# Design review: a minibinder against DndE

The target is the DNA sulfur modification protein DndE from Bacillota.

Target sequence: MIFRLRTSQKTMTIFTELQKKTNLKPFALSKIAIALSLKEDQDSLRFDTDTNGLDLNKQTITGKYDNLYKCLMEQHCGYHLTEEDYFPKYVKAHLDRGAVILHNEFRYAKDLISYLAGLEGAAI

Starting binder sequence: NRIGLILRFLILITVSENFGVYDIAEEYQKLAAIARKLDDDDEEDRKKMKEIAEEIKKIIEKLREKLEEMQ

Predicted complex (target, then binder):
Amino acid sequence: MIFRLRTSQKTMTIFTELQKKTNLKPFALSKIAIALSLKEDQDSLRFDTDTNGLDLNKQTITGKYDNLYKCLMEQHCGYHLTEEDYFPKYVKAHLDRGAVILHNEFRYAKDLISYLAGLEGAAI
Amino acid sequence: NRIGLILRFLILITVSENFGVYDIAEEYQKLAAIARKLDDDDEEDRKKMKEIAEEIKKIIEKLREKLEEMQ
């Protein structure tokens, strides 16, 4: 039974910076990153990012939304995920990809509320 | 699209949880019901998605007020 994962070093650096700028805690940053990654295509998902970052437990990452995240990831890839594939493998992949997406998108935002309101895919 | 709206809503309730804006238990149940898609009643799902879109507008407004208050 695996209940922990280690993020990439880059994810740790990004989360440290974003927490200072936004007051978003690791549990929130993790959930946001995974959601952003689920908006992207499965084809670019990487499973070979390093393990030199944050050591996070499953409760911190998905918490009470764990079943929801598993369903969303299965819809995203189009097949059933065994528990071993889901966590830590797929969760880490989405978390590390999503951290980069969040960092790049937030860089262009004026502040957190502007970022949230302007999640831009809204316009057609 | 349905997935994009669900993910946007998930992001917003996550931020709301982080700042203690309000009780998110009801929003979690809405998402869980939609994500399971058990009975595949598409009409009921469409009504739920419209409710989520309206909820997003309300959540953004509440977050705006909270964040301005904190600054």

All structures and changes in binding described here come from a computational model that assesses predicted interfaces, and none is measured.

## 1. I11Y+T14I

Both mutations lie in binder helix 1, where I11 nestles among target I32, A35, L36 and L119, and T14 meets target A28 and K31. The mutant ranks far below the starting design. The model cannot place it reliably, which suggests that at least one larger side chain does not fit.

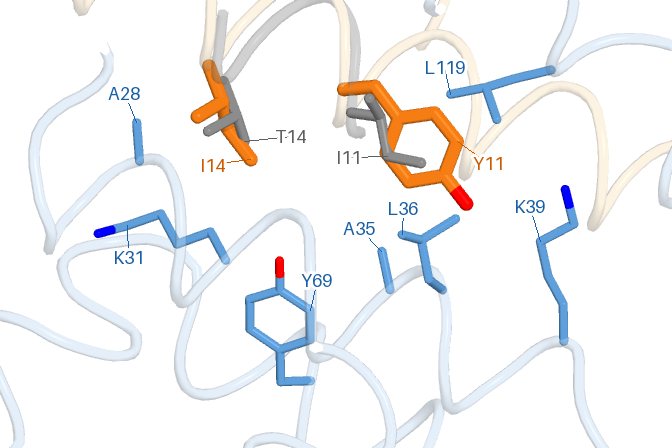
I11Y+T14I near target A28, K31, A35 and L119, with old side chains gray, new ones orange and target residues blue. Each close-up shows one of several predicted models, with close polar atoms joined by dashes; the discussion ignores those that don't recur across predictions.

## 2. L7R+R64P

Binder L7, in helix 1, rests against target A35, L38 and K39, while R64, in helix 3, touches target I113. Together the mutations are predicted to diminish binding. R7 loses target A35, and P64 still reaches target I113. Proline may strain helix 3, or arginine may sit poorly beside the positive target K39, but this pair cannot separate the two.

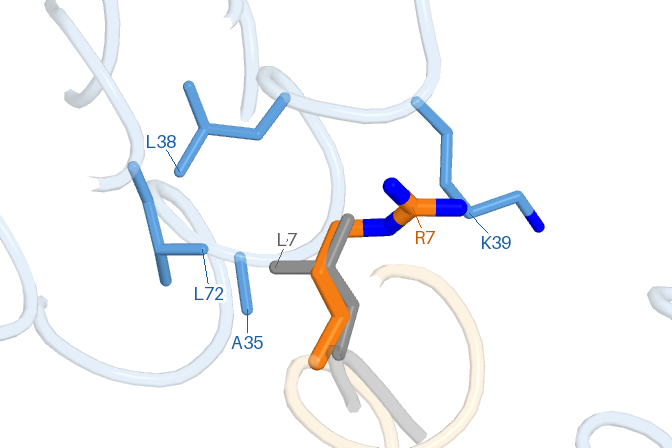
L7R beside target A35, L38, K39 and L72.

## 3. L7Q

Binder L7 now changes alone, putting a neutral polar side chain against target A35, L38 and K39. The mutant scores about level with the starting design. Q7 keeps target A35 and L38 but loses K39, so leucine seems dispensable here.

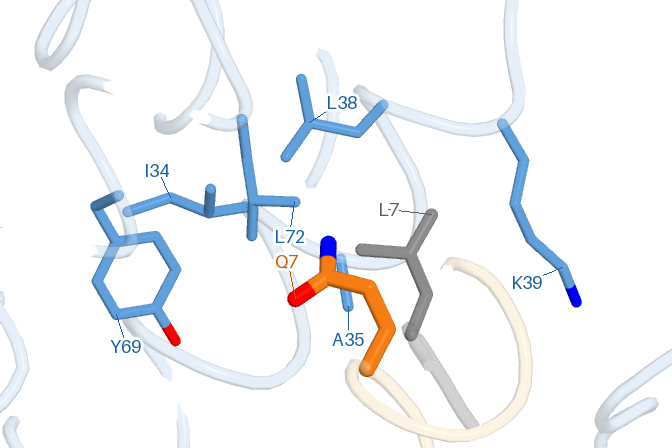
L7Q with target A35, L38 and K39 among its neighbors.

## 4. N18V

In helix 1, binder N18 forms hydrogen bonds to the backbone of target N23 and K25 and touches L24, F27 and A28. Valine makes a far poorer predicted binder. V18 retains only target L24, and its side chain cannot form hydrogen bonds. The likely cost is the loss of a polar anchor on this target loop.

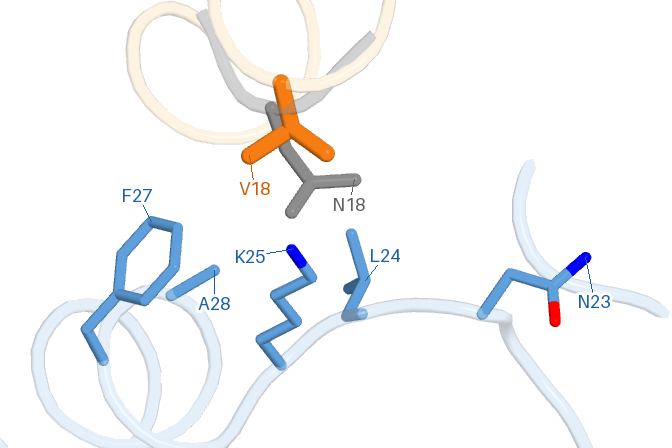
N18V at target N23, L24, K25, F27 and A28.

## 5. T14W

Tryptophan replaces the small binder T14, which lies against target A28 and K31. By the model, this mutant is much less likely to bind. No dependable bound arrangement emerges, probably because helix 1 runs too close to the target here to admit an indole ring.

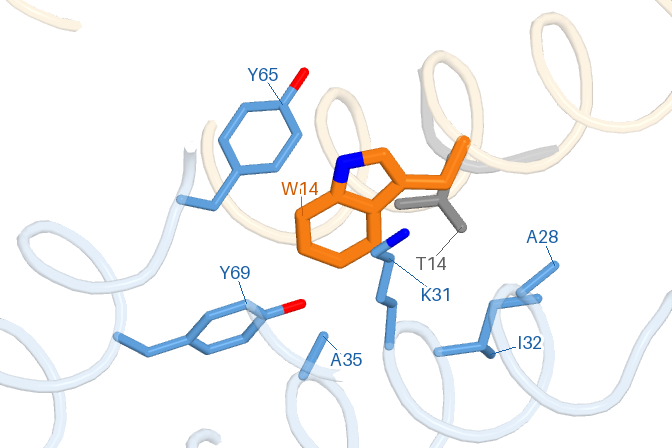
T14W among target A28, K31, I32, A35, Y65 and Y69.

## 6. L31R

Binder L31, in helix 2, makes a hydrophobic contact with target L68. Predicted binding is essentially unchanged with arginine. R31 finds no lasting partner, while binder E17 gains a salt bridge to target K64 and a hydrogen bond to target Y65. Either the leucine contact matters little or these gains offset its loss.

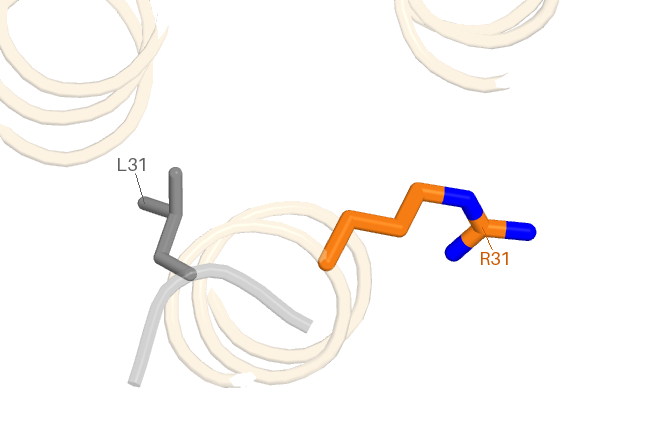
L31R, with the old binder laid onto the new pose and no target residue close enough to draw.

## 7. L7I+R36F

Binder L7 contacts target A35, L38 and K39, whereas R36, in helix 2, only grazes target C71. The mutant ranks alongside the starting design, which remains the best design so far. I7 preserves all three contacts. F36 reaches target L68 as binder L31 lets go of it, so one hydrophobic contact may simply replace another.

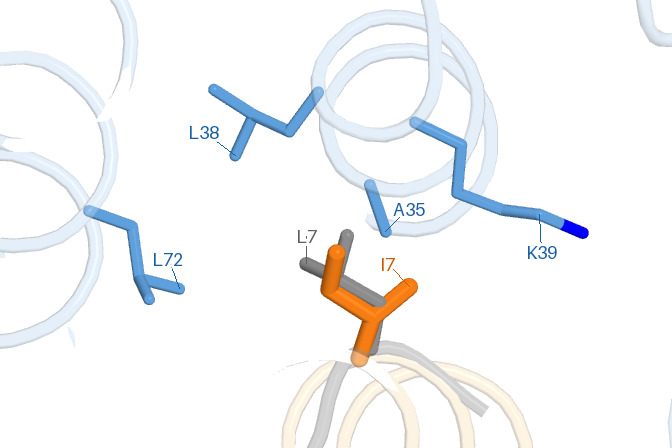
L7I against target A35, L38, K39 and L72.

## 8. E17R+I24E

Binder E17, in helix 1, leans on target F27, and I24, in helix 2, brushes target K64 and Y65. The two mutations leave predicted binding about where it was. R17 sits near the like charge of target K64, and E24 makes no consistent contact. Neither position appears decisive, although opposing effects could cancel.

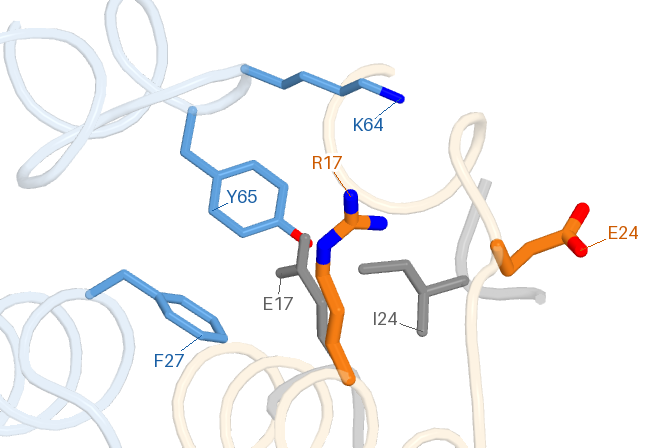
E17R+I24E near target F27, K64 and Y65.

## 9. R64L

Leucine takes the place of binder R64, which lies against target I113. This mutant scores below the best design so far. L64 hardly reaches I113, and binder L12 loses target L116. Arginine's length may matter more than added hydrophobicity, a reading that also fits the earlier mutant containing R64P.

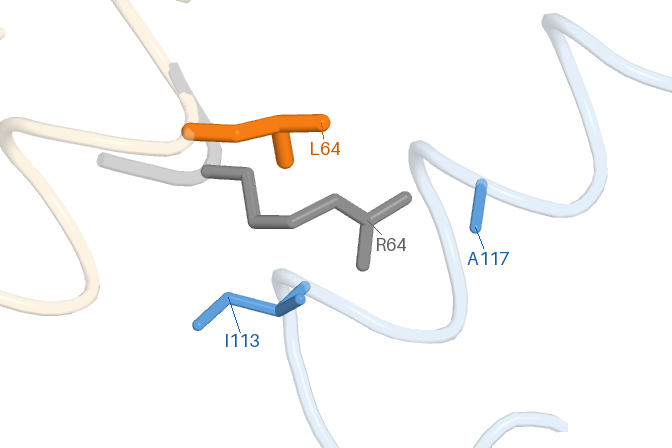
R64L beside target I113 and A117.

## 10. L67R

Binder L67, one turn further along helix 3, also touches target I113. Arginine here is predicted to diminish binding. R67 keeps that contact and adds a salt bridge to target D111, so the contacts do not explain the drop. Partly burying a charge may cost more than the bridge returns.

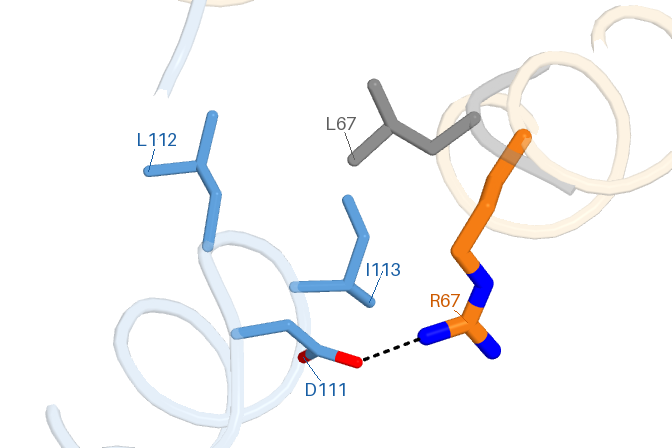
L67R with target D111, L112 and I113.

## 11. F19W

Binder F19, in helix 1, sits against target N23, L24 and L112. The tryptophan mutant is a poorer predicted binder. W19 trades target N23 for I113, and binder helix 2 loses contacts with target Y65 and L68. The larger ring may nudge the binder out of its preferred seating.

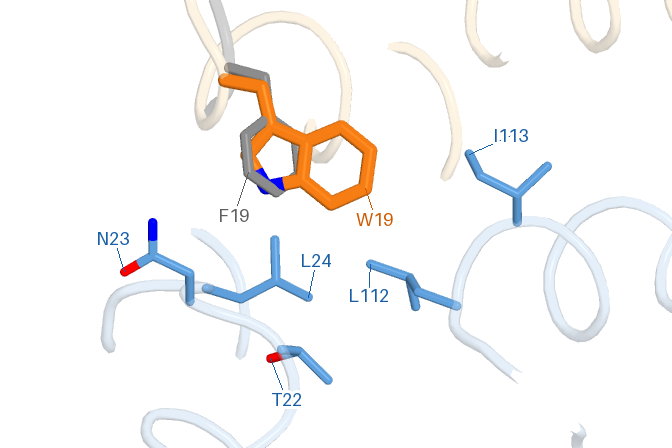
F19W among target T22, N23, L24, L112 and I113.

## 12. V15W+F19W

Binder V15, in helix 1, touches target L24 and L116, next to where F19 meets target N23, L24 and L112. With tryptophan at both positions, the design ranks far lower. The model finds no convincing complex. Since F19W alone does less harm, crowding at position 15 probably adds to the damage.

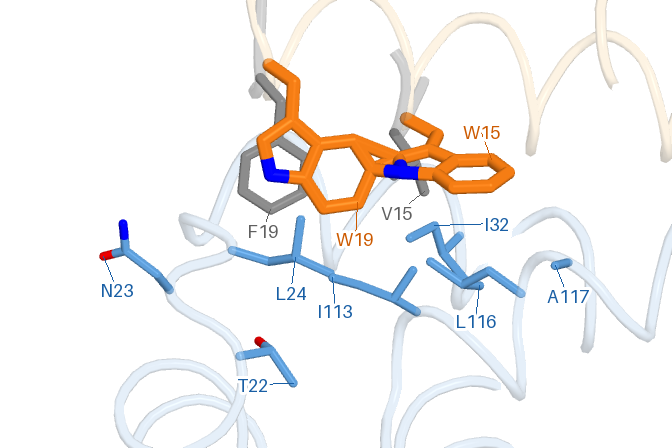
V15W+F19W near target L24, I32, I113 and L116.

## 13. I60R

Binder I60, in helix 3, contacts only target A117. Arginine is predicted to boost binding, and this mutant becomes the best design so far. R60 stretches across target L116 and A117 to form a salt bridge with E120, while binder I3 and I6 pick up target Q75 and L72, respectively. Arginine probably suits this spot because its long stem covers nonpolar surface and its tip reaches an acid.

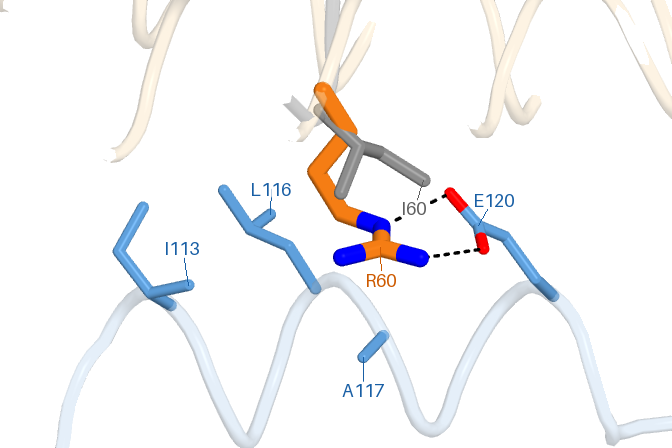
I60R alongside target I113, L116, A117 and E120.

## 14. R8W+F19M

With I60R carried forward, binder R8, in helix 1, touches target E120 and I124, and F19 still meets target N23, L24 and L112. The double mutant is less likely to bind, by the model, than the best design so far. W8 lies against target L119, E120 and A123, while M19 loses target L112. That loss is a plausible cause, though neither mutation is tested alone.

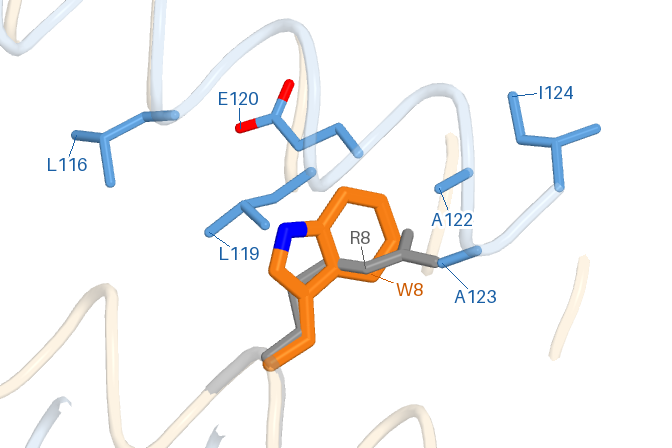
R8W near target L116, L119, E120, A123 and I124.

## 15. N1M+R8Y

In the I60R design, binder N1 sits at the loose start of the chain and skims target I124, while R8 contacts target E120 and I124. The mutant scores above that design, and both mutations are carried forward. Y8 forms a hydrogen bond to the backbone of target L116 and fits against L116, L119, E120 and A123. M1 has no stable partner, but binder R2 gains a hydrogen bond to the backbone of target I124. Tyrosine's ring and hydroxyl offer a plausible explanation, yet the gain can only be assigned to the pair.

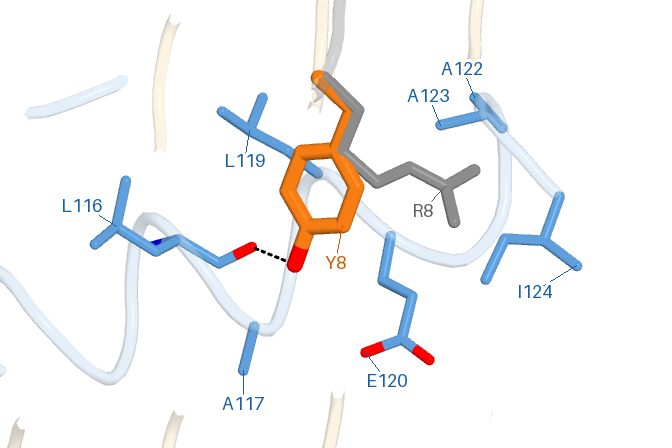
R8Y near target L116, L119, E120 and A123.

## 16. L12V+V15P

In helix 1, binder L12 touches target L116, and V15 touches target L24 and L116. The mutant is a far poorer predicted binder than the best design so far. Its placement on the target is too uncertain to read contacts from. Proline likely disrupts the helix, and the shorter V12 may also give up packing.

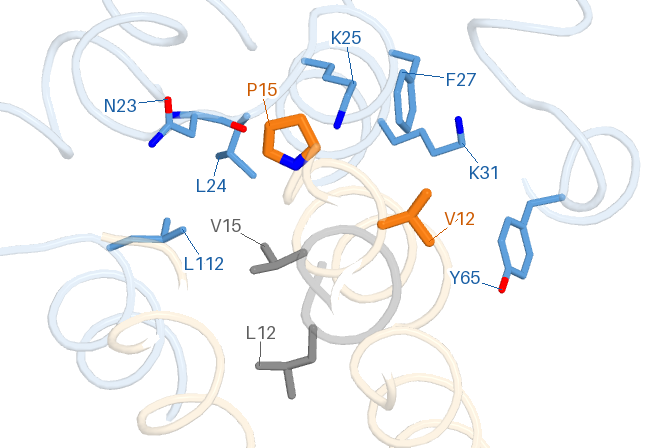
L12V+V15P laid onto the earlier design's pose, near target N23, L24, K25 and L112.

## The final design and what the predictions favor

The best design overall carries N1M+R8Y+I60R and ranks far above the start, with a confidently predicted interface.

Final binder sequence: MRIGLILYFLILITVSENFGVYDIAEEYQKLAAIARKLDDDDEEDRKKMKEIAEEIKKIREKLREKLEEMQ

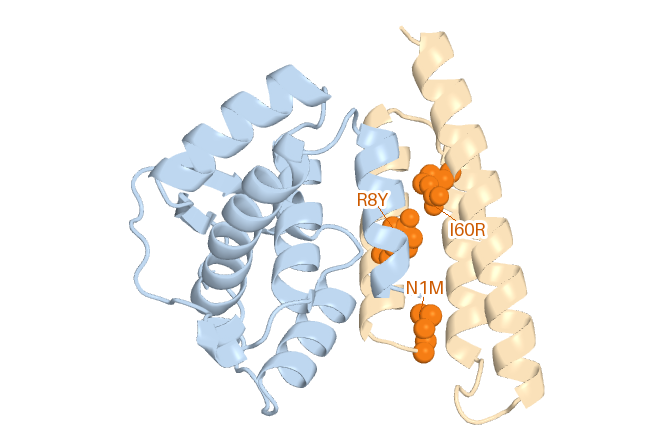
The whole final complex, with the target pale blue, the binder pale orange and the side chains of N1M+R8Y+I60R as orange spheres.

The predictions favor an intact binder helix 1 fitted closely to the largely nonpolar surface around target L24, A28, I32, A35, L116 and L119. That means aliphatic side chains at binder positions 11 and 12, small ones at 14 and 15, and phenylalanine at 19, although the evidence for 11, 12 and 15 comes only from paired mutations. Binder N18 is worth keeping for its hydrogen bonds to the target loop.

Toward the target's C-terminus, the model prefers arginine at binder position 60, within reach of target E120, and tyrosine at 8, tested only together with M1. Against target I113, it favors the long R64 and the nonpolar L67 of the binder. Binder position 7 tolerates glutamine or isoleucine, and the mutations tried at 17, 24, 31 and 36 make little predicted difference.

The predictions argue against bulky rings at binder positions 11, 14 and 15, tryptophan at 19, and proline within the contacting helices. They also argue against giving up the hydrogen bonds of binder N18, or trading the nonpolar side chain at 67 for arginine, even when a salt bridge forms.